# Swap by swap: a nanobody against a histidine kinase

The target is a histidine kinase from *Peribacillus deserti*; the sequence shown may be only one domain of it.

Target sequence: MNNKLFIIISIFLVLTGGCTDKTVIHKRDTDYSSVEPHTLSGKEKNLLQLTTIEPSELLVYNVHLIKEHKVNVKVDYYKNKELKQTFINMTSSLKKGDSLISAGFDNLPGDPQNKRIWFAAMGGAKGSTVESMDINKGTASSIISINDKKELLHDKYTVIGVYIQNSFETDLHTVTLENEHSLDTILKENENVYMISFRIKGS

Starting nanobody, numbered sequentially along the chain shown: DVQLVESGGGVVQPGGSLRLSCVASGYTSGIILVGWYRQAPGKEREKVAHITNRGGTAYADSAKGRFTISRDESKNTVYLQMNSLRPEDTAAYYCRAIDQFKADPYWGQGTLVTVSS

Co-folded model of the target and the binder:
Amino acid sequence: MNNKLFIIISIFLVLTGGCTDKTVIHKRDTDYSSVEPHTLSGKEKNLLQLTTIEPSELLVYNVHLIKEHKVNVKVDYYKNKELKQTFINMTSSLKKGDSLISAGFDNLPGDPQNKRIWFAAMGGAKGSTVESMDINKGTASSIISINDKKELLHDKYTVIGVYIQNSFETDLHTVTLENEHSLDTILKENENVYMISFRIKGS
Amino acid sequence: DVQLVESGGGVVQPGGSLRLSCVASGYTSGIILVGWYRQAPGKEREKVAHITNRGGTAYADSAKGRFTISRDESKNTVYLQMNSLRPEDTAAYYCRAIDQFKADPYWGQGTLVTVSS
């Protein structure tokens, strides 16, 4: 009758046997910081429709941090593969866990130069920069986003979105945003490329 | 894999109207731009209009003010409404789609438009 404590200990070891489980351990969301696209819910879309501001292009991402970090978002403009200007270069702090960030632009019709405003928002901070639109940049455009979760490495930019703008006659050339080769292809094959990138800054 | 099927071509008098349809089937979620192209006999194929997955549209100078491209996402269909048709609009009209995951675009088989008295 004195095996009751031993049986309870054995039962606890079996119940906690998940720690000694022979299952292959895969990298989980809580093990690394990441960024992934956030698809707006119907409720979120309805809320945006109730505002007086609907951006021309809006990308939203969920950023998961394993600890609090300073983070940076930037928007770099390339013309014919050459970096011409950085429109956004914004640093903010994000807490451990999940946070939404956004980037995009809005066209300002009725302005004599048809200006475009690039923006980003994260951690309660907002940044924006006016770009004077040149009517010769073209009307063929597309926005490309990452299509899955990407691991965030410290002090390394991850390109999370790309806006391409070509003349009417020039095809839009896109590939999945996977690696530096994909980015080089986009830069080589398109006239105007805006890269939206995100970095965890060294603490 | 995506297939594009055009329809709505035909014979019409000058000043008339036609609406072309391009129905996409298969895995269409990667399509980022759909365009209409045309090729008249003895001429090179030319772009007429496009619509992006964000709803942005653009037109060739020859089409502006007369043609309208639009999309019905629920039917996976892109339309080209052609008004005030002229004899020089006579051509085979082709639908073309760009997929963000594929190097080569998709083409339809074409639909014939004839504008004559």

Everything that follows, structures and outcomes alike, was computed; nothing here was measured in an assay.

## H to Y at position 50

Predicted affinity for the target decreased with the swap from H to Y at position 50, judged against the running best, which at this point was the starting design. H50 sits in the nanobody's CDR2, where its ring rested against the target's F168. The model could not place the Y50 mutant with confidence, so its new contacts can't be read. Y is also aromatic, so losing a ring is not the problem; its greater bulk may be. The starting design remained the running best.

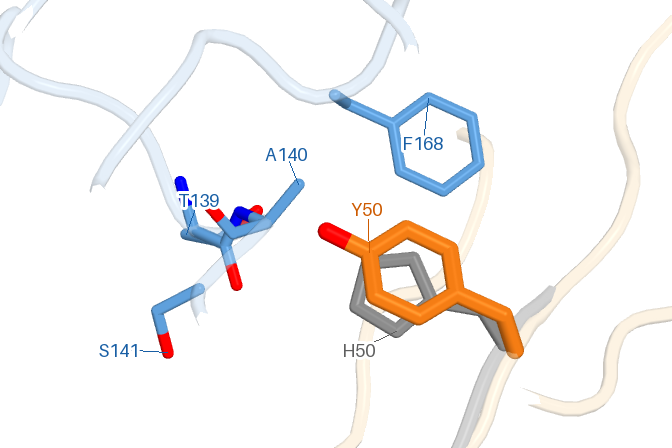
H to Y at position 50, laid onto the earlier design's pose, with the old side chain in gray, the new one in orange and target residues T139, A140, S141 and F168 in blue. In every panel, a dashed line is a polar contact in that particular model; the text goes by what most predictions agree on, which may be fewer bonds.

## I to Y at position 32

The I to Y mutant at position 32 was a predicted regression from the running best. I32 belongs to CDR1 and made only light contact with the target's S142 and T174. With Y there, the predicted complex lost its confident placement. A large ring with a polar hydroxyl may simply have been too much for a spot that a compact, greasy side chain had occupied. The starting design was kept.

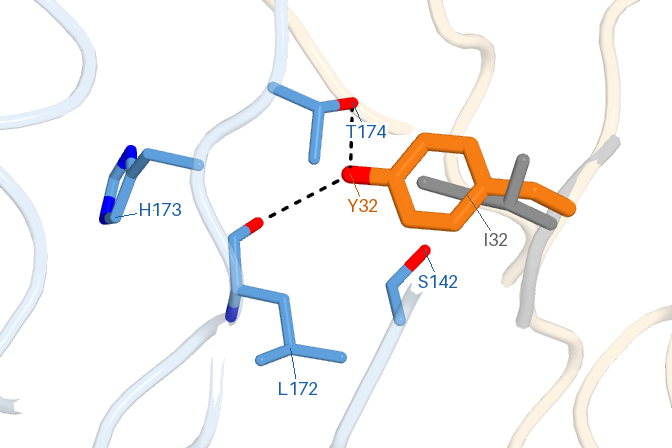
I to Y at position 32, shown with target residues S142, L172, H173 and T174.

## A to W at position 58

A to W at position 58 was a predicted loss for binding. A58, in CDR2, lay against the target's F168, with K47, H50 and A60 of the nanobody touching the same ring. W might look like a natural partner for F, but the mutant had no trustworthy pose. The likely trouble is size: W is far larger than A, and F168 already had close neighbors on the binder. The running best did not change.

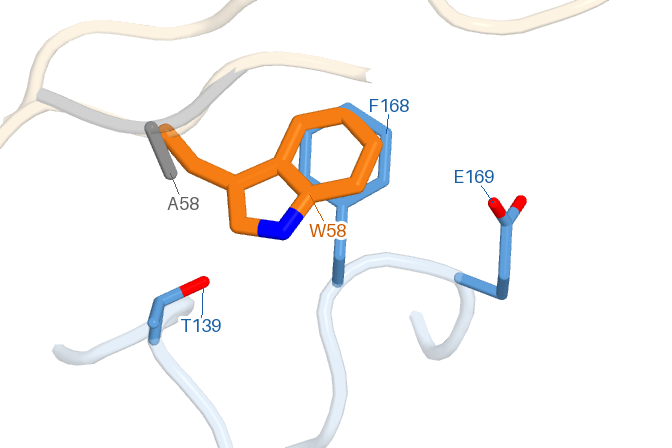
A to W at position 58, laid onto the earlier design's pose, with target residues T139, F168 and E169.

## F to Y at position 101

With F swapped for Y at position 101, predicted affinity decreased relative to the running best. F101 is in CDR3 and grazed the target's T176. The two side chains differ by a single hydroxyl, yet the model lost confidence in how the mutant docked. A plausible reading is that the added polar group was unwelcome where a purely greasy ring had been, though so light a contact is thin evidence. The starting design carried on.

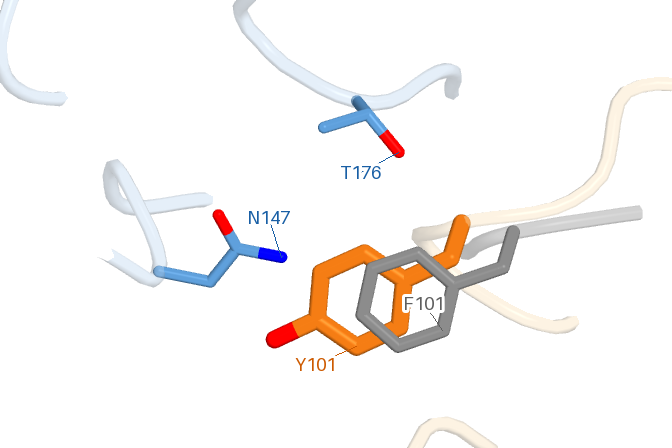
F to Y at position 101, with target residues N147 and T176 drawn.

## T to S at position 52

The T to S mutant at position 52 was predicted to be a step down from the running best. T52 is a CDR2 residue that had no steady contact with the target, and the swap removes only a methyl group. The mutant's pose was not reliable enough to show what replaced the old arrangement. The contacts don't explain this result. The running best stayed as it was.

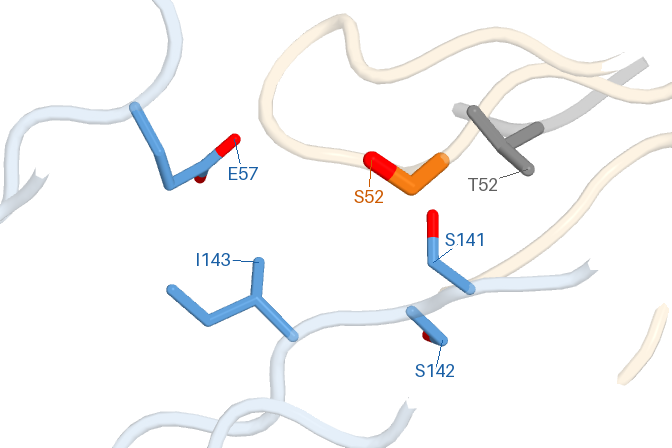
T to S at position 52, with the nearby target residues E57, S141, S142 and I143.

## Y to H at position 59 with D to P at position 99

Together, Y to H at position 59 and D to P at position 99 were a predicted loss for binding. Y59, in CDR2, brushed the target's F168, while D99, in CDR3, brushed T174. Neither new residue could be placed confidently. P stiffens a backbone, which could have disturbed the CDR3 loop, but the swaps were made together and the blame can't be divided. The starting design was retained.

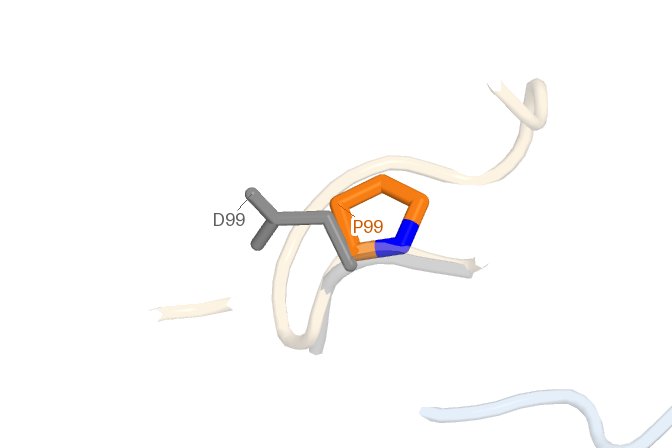
D to P at position 99, laid onto the earlier design's pose, in a region where no target residue is close enough to be drawn.

## G to R at position 56

Predicted affinity decreased when G became R at position 56, compared with the running best. G56, in CDR2, has no side chain and had no steady contact with the target. R brought a long, charged one, and the model no longer gave a dependable pose. The charge and length of R may both have been hard to accommodate here, but with no earlier contact to compare, that remains a guess. The running best was unchanged.

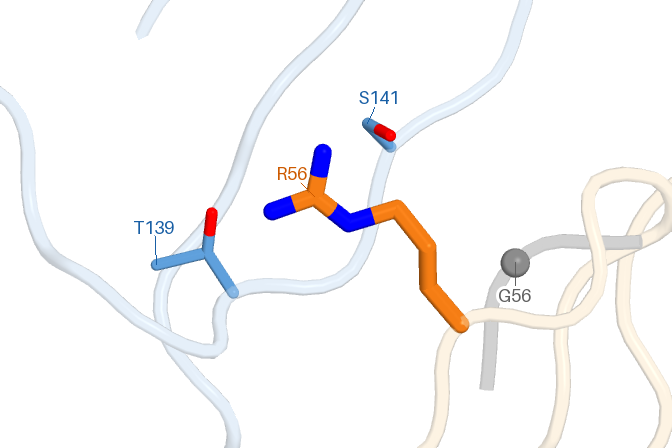
G to R at position 56, shown with target residues T139 and S141.

## L to T at position 33

The mutant with T in place of L at position 33 was a predicted regression from the running best. L33, in CDR1, lightly touched the target's L172, one greasy side chain beside another. T is smaller and more polar, so it probably offered L172 a poorer partner. The interface was not predicted confidently enough to check. The starting design stayed in place.

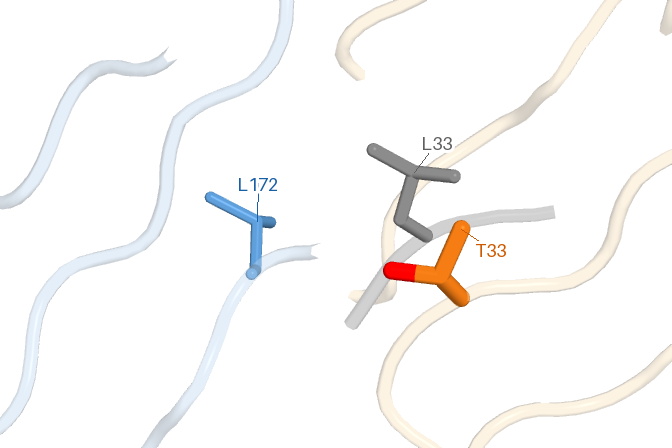
L to T at position 33, with target residue L172.

## R to V at position 96 with F to L at position 101

The pair of swaps, R to V at position 96 and F to L at position 101, was a predicted loss for binding. Both positions lie in CDR3. R96 had formed a salt bridge with the target's D171, and F101 had grazed T176. V carries no charge, so it cannot make that salt bridge, which is a likely part of the cost. How much L101 added is unknown, and the mutant's pose was uncertain. The running best held.

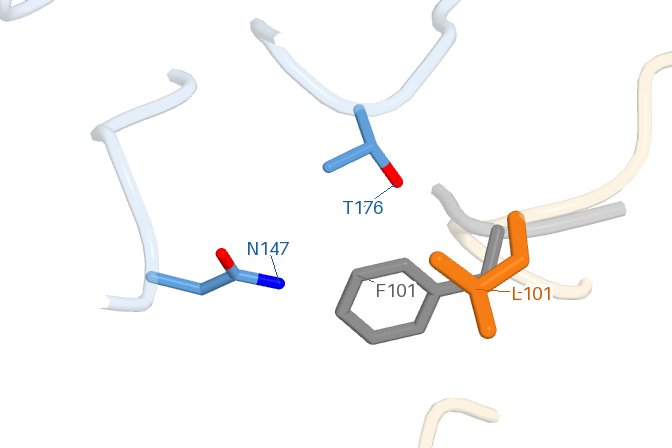
F to L at position 101, laid onto the earlier design's pose, with target residues N147 and T176.

## L to Y at position 33

Predicted affinity went down with L to Y at position 33, against the same running best. This was the CDR1 residue that lightly touched the target's L172. Y keeps some greasy surface but is bulkier and carries a hydroxyl, and again no dependable pose emerged. Since smaller, polar T had also fared worse here, L's mix of moderate size and greasiness seems to suit the spot. The starting design was still the running best.

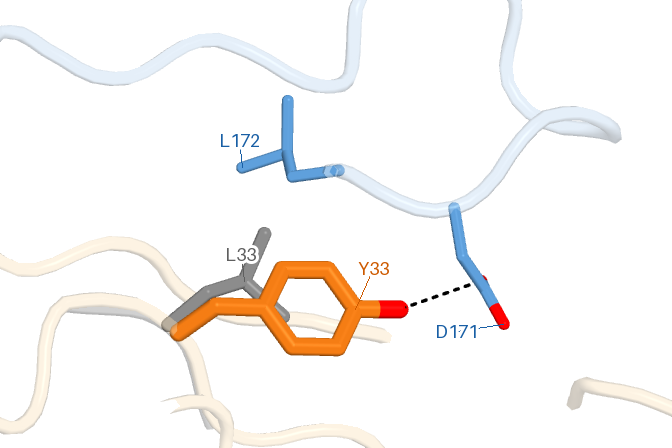
L to Y at position 33, with target residues D171 and L172.

## A to G at position 58

The A to G mutant at position 58 was a predicted improvement on the running best. In CDR2, A58 had rested on the target's F168; G58 only skimmed F168 and T139. The gains appeared next door: H50 now hydrogen-bonded to T139, and L33 settled against A140. Trimming the side chain may have let the binder sit more favorably, which would fit the poor showing of bulky W here. This mutant became the new running best.

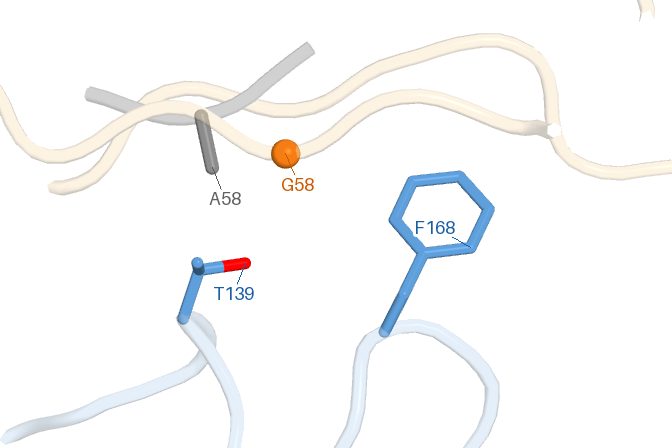
A to G at position 58, with target residues T139 and F168.

## H to V at position 50 with R to D at position 54

H to V at position 50 and R to D at position 54, made together, were a large predicted loss for binding. Both are CDR2 positions. In the running best, H50 hydrogen-bonded to T139 and lay against T139, A140 and F168, while R54 formed a salt bridge with the target's E57. D54 would set a negative charge facing that negative E57, and V50 cannot hydrogen-bond through its side chain. Either could hurt; the shares are unknown, as the mutant had no confident pose. The G58 design was kept.

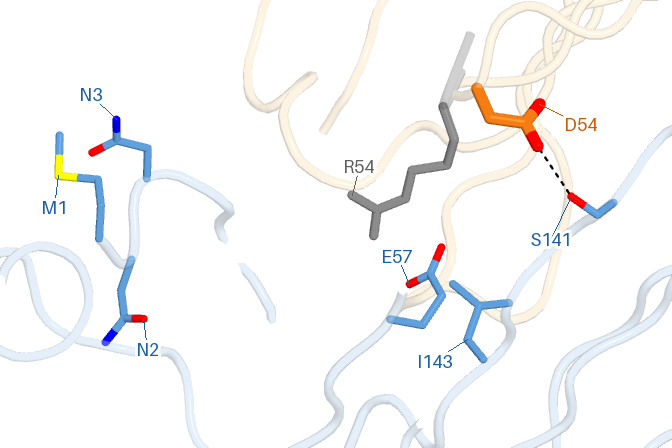
R to D at position 54, with target residues M1, N2, N3, E57, S141 and I143.

## G to V at position 56 with I to T at position 98

Predicted affinity increased with G to V at position 56 and I to T at position 98, relative to the running best. In CDR2, V56 gained a contact with the target's T139 where G56 had none. In CDR3, I98 had leaned on D171, whereas T98 only grazed L172. Elsewhere, Y37 picked up a hydrogen bond to D171, R96 lay closer along D171, and the backbone of D99 hydrogen-bonded to T174. V's small greasy surface probably helped at T139, but the two swaps can't be credited separately. The double mutant was carried forward.

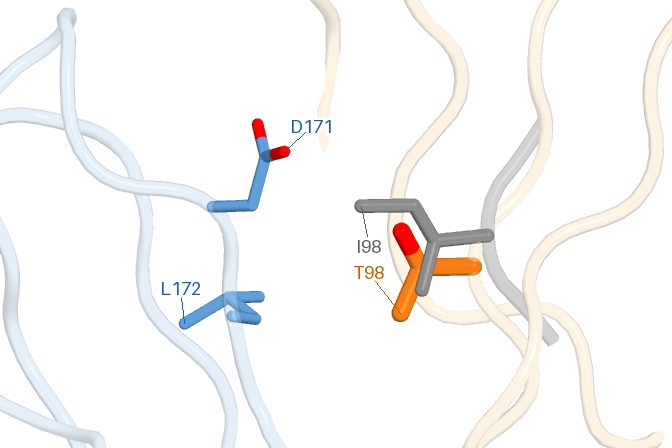
I to T at position 98, with target residues D171 and L172.

## T to N at position 57 with G to V at position 58

The mutant combining T to N at position 57 and G to V at position 58 was predicted to fall far behind the running best. Both residues are in CDR2: T57 brushed the target's T139, and G58 skimmed T139 and F168. Neither replacement could be placed with confidence. Restoring bulk at position 58 may have crowded the contact with F168, though N57 could share the blame. The running best was left alone.

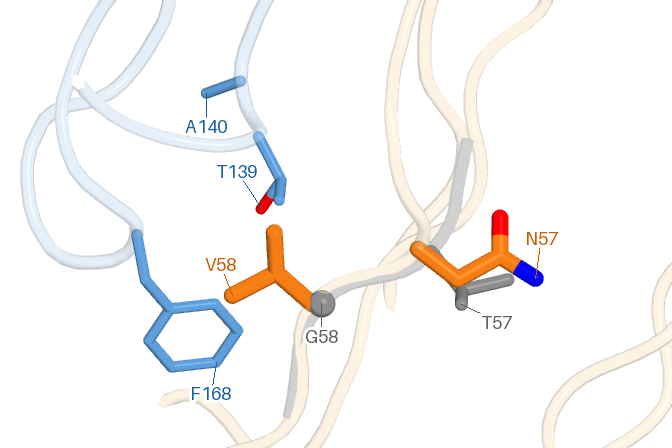
T to N at position 57 and G to V at position 58, laid onto the earlier design's pose, with target residues T139, A140 and F168.

## R to N at position 96

R to N at position 96 was a large predicted loss for binding. This CDR3 residue held a salt bridge with the target's D171 and lay along its side chain. N is polar but uncharged and shorter, so it cannot replace that salt bridge. Here the swap was made alone, which points to R96 itself as important. The model found no reliable pose for the mutant, and the running best stood.

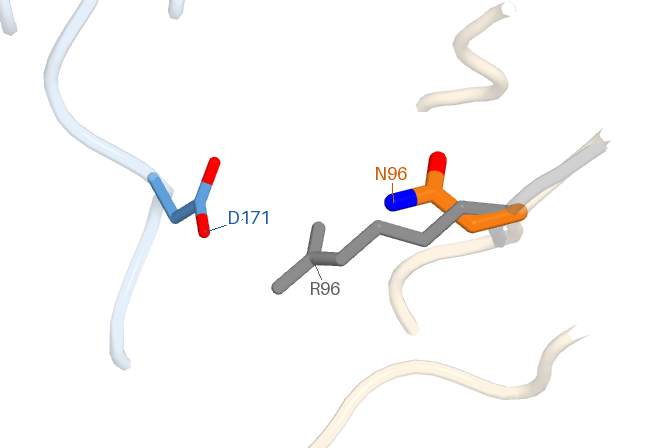
R to N at position 96, laid onto the earlier design's pose, with target residue D171.

## I to E at position 32

Predicted affinity dropped sharply with I to E at position 32, measured against the running best. By this stage I32, in CDR1, was nestled against the target's S142 and L172. E puts a negative charge where a greasy side chain had been, a poor match for L172. The mutant's interface could not be predicted confidently. Like Y before it, E was not carried forward.

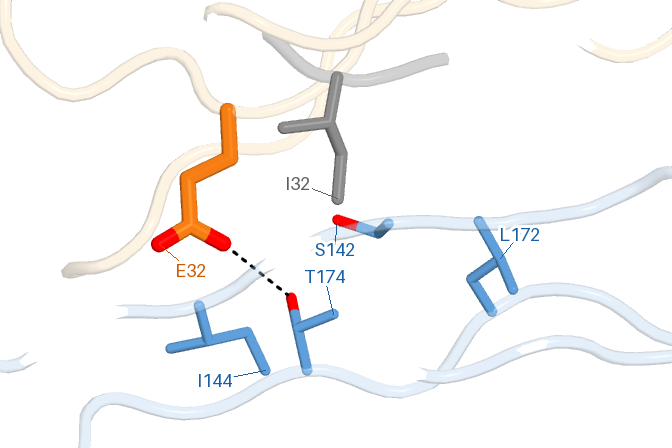
I to E at position 32, with target residues S142, I144, L172 and T174.

## H to S at position 50

The H to S mutant at position 50 was a predicted regression from the running best. This time the contacts could be read. H50 had hydrogen-bonded to T139, through both its side chain and its backbone, and lay against T139, A140 and F168. S50 only skimmed T139 and F168, and L33 lost its contact with A140. S is polar but small, so it probably could not span the same surface. H50 was kept.

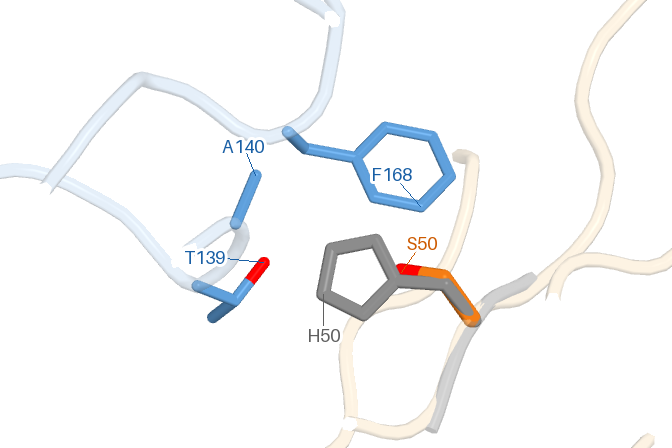
H to S at position 50, with target residues T139, A140 and F168.

## D to L at position 99

D to L at position 99 was a large predicted gain for binding. In CDR3, D99 had offered a backbone hydrogen bond to the target's T174; L99 merely grazed that residue. Its neighbors did more: T98 hydrogen-bonded to D171 and rested against it, and the side chain of Q100 hydrogen-bonded to the backbone of I143. In exchange, I32 lost S142, L33 lost A140 and Y37 lost its hydrogen bond to D171. Removing a negative charge from a loop near D171 may have helped, but the contacts don't fully account for so large a gain. This mutant became the running best.

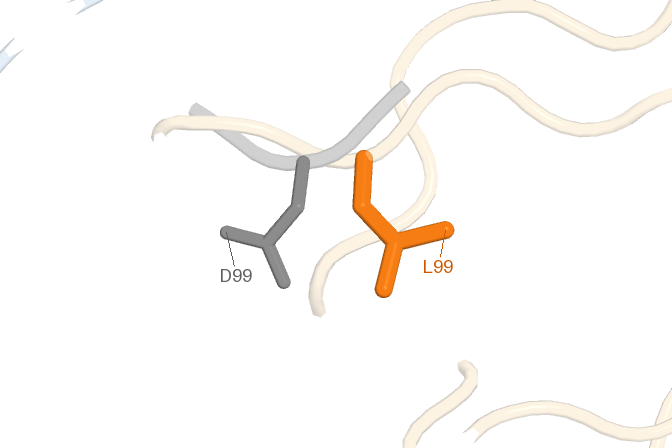
D to L at position 99, in a region where no target residue is close enough to be drawn.

## The overall best

The D99L mutant finished as the overall best, predicted to bind far better than the starting design. It carries four swaps: G to V at 56, A to G at 58, I to T at 98 and D to L at 99. Its predicted interface is confident.

Final nanobody: DVQLVESGGGVVQPGGSLRLSCVASGYTSGIILVGWYRQAPGKEREKVAHITNRGVTGYADSAKGRFTISRDESKNTVYLQMNSLRPEDTAAYYCRATLQFKADPYWGQGTLVTVSS

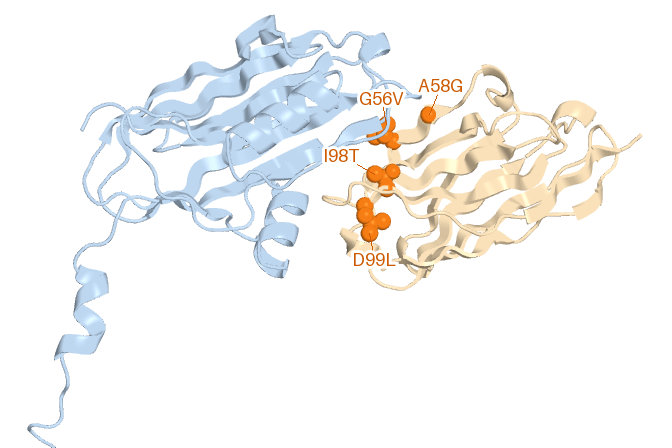
The whole final complex, with the target in pale blue, the binder in pale orange and the side chains that differ from the start as orange spheres.

## What this target wants from a binder

The predictions favor positive charge opposite the target's two acidic contact points. R96 pairs with D171, and losing it alone was costly. R54 pairs with E57; its reversal to D was tested only alongside a swap at position 50, so that lesson is less certain.

Around F168 and T139, they favor a close, modest fit. H50 suits its place by combining hydrogen bonding with a mid-sized ring, and Y, S and, in a double mutant, V all fared worse. K47 and A60 also touch F168. Position 58 is best kept small: G beat A, while W lost, as did V in company with N57. V at position 56 touches T139 and came with a gain, though T98 arrived with it; R there did not help.

Along L172, greasy, medium-sized side chains are favored. I32 outperformed Y and E, and L33 outperformed T and Y. F101 lies against I144, T174, V175 and T176 in the final design, and neither Y nor, together with V96, L improved on it.

In CDR3, L99 is strongly favored over D, with T98 and Q100 making the contacts beside it. P at 99 lost, but only alongside H59. The things to avoid are extra bulk near F168, negative charge facing E57 or L172, and the loss of R96. T52 is a reminder of the limits: even a tiny swap with no visible contact was predicted to hurt, for reasons the model doesn't show.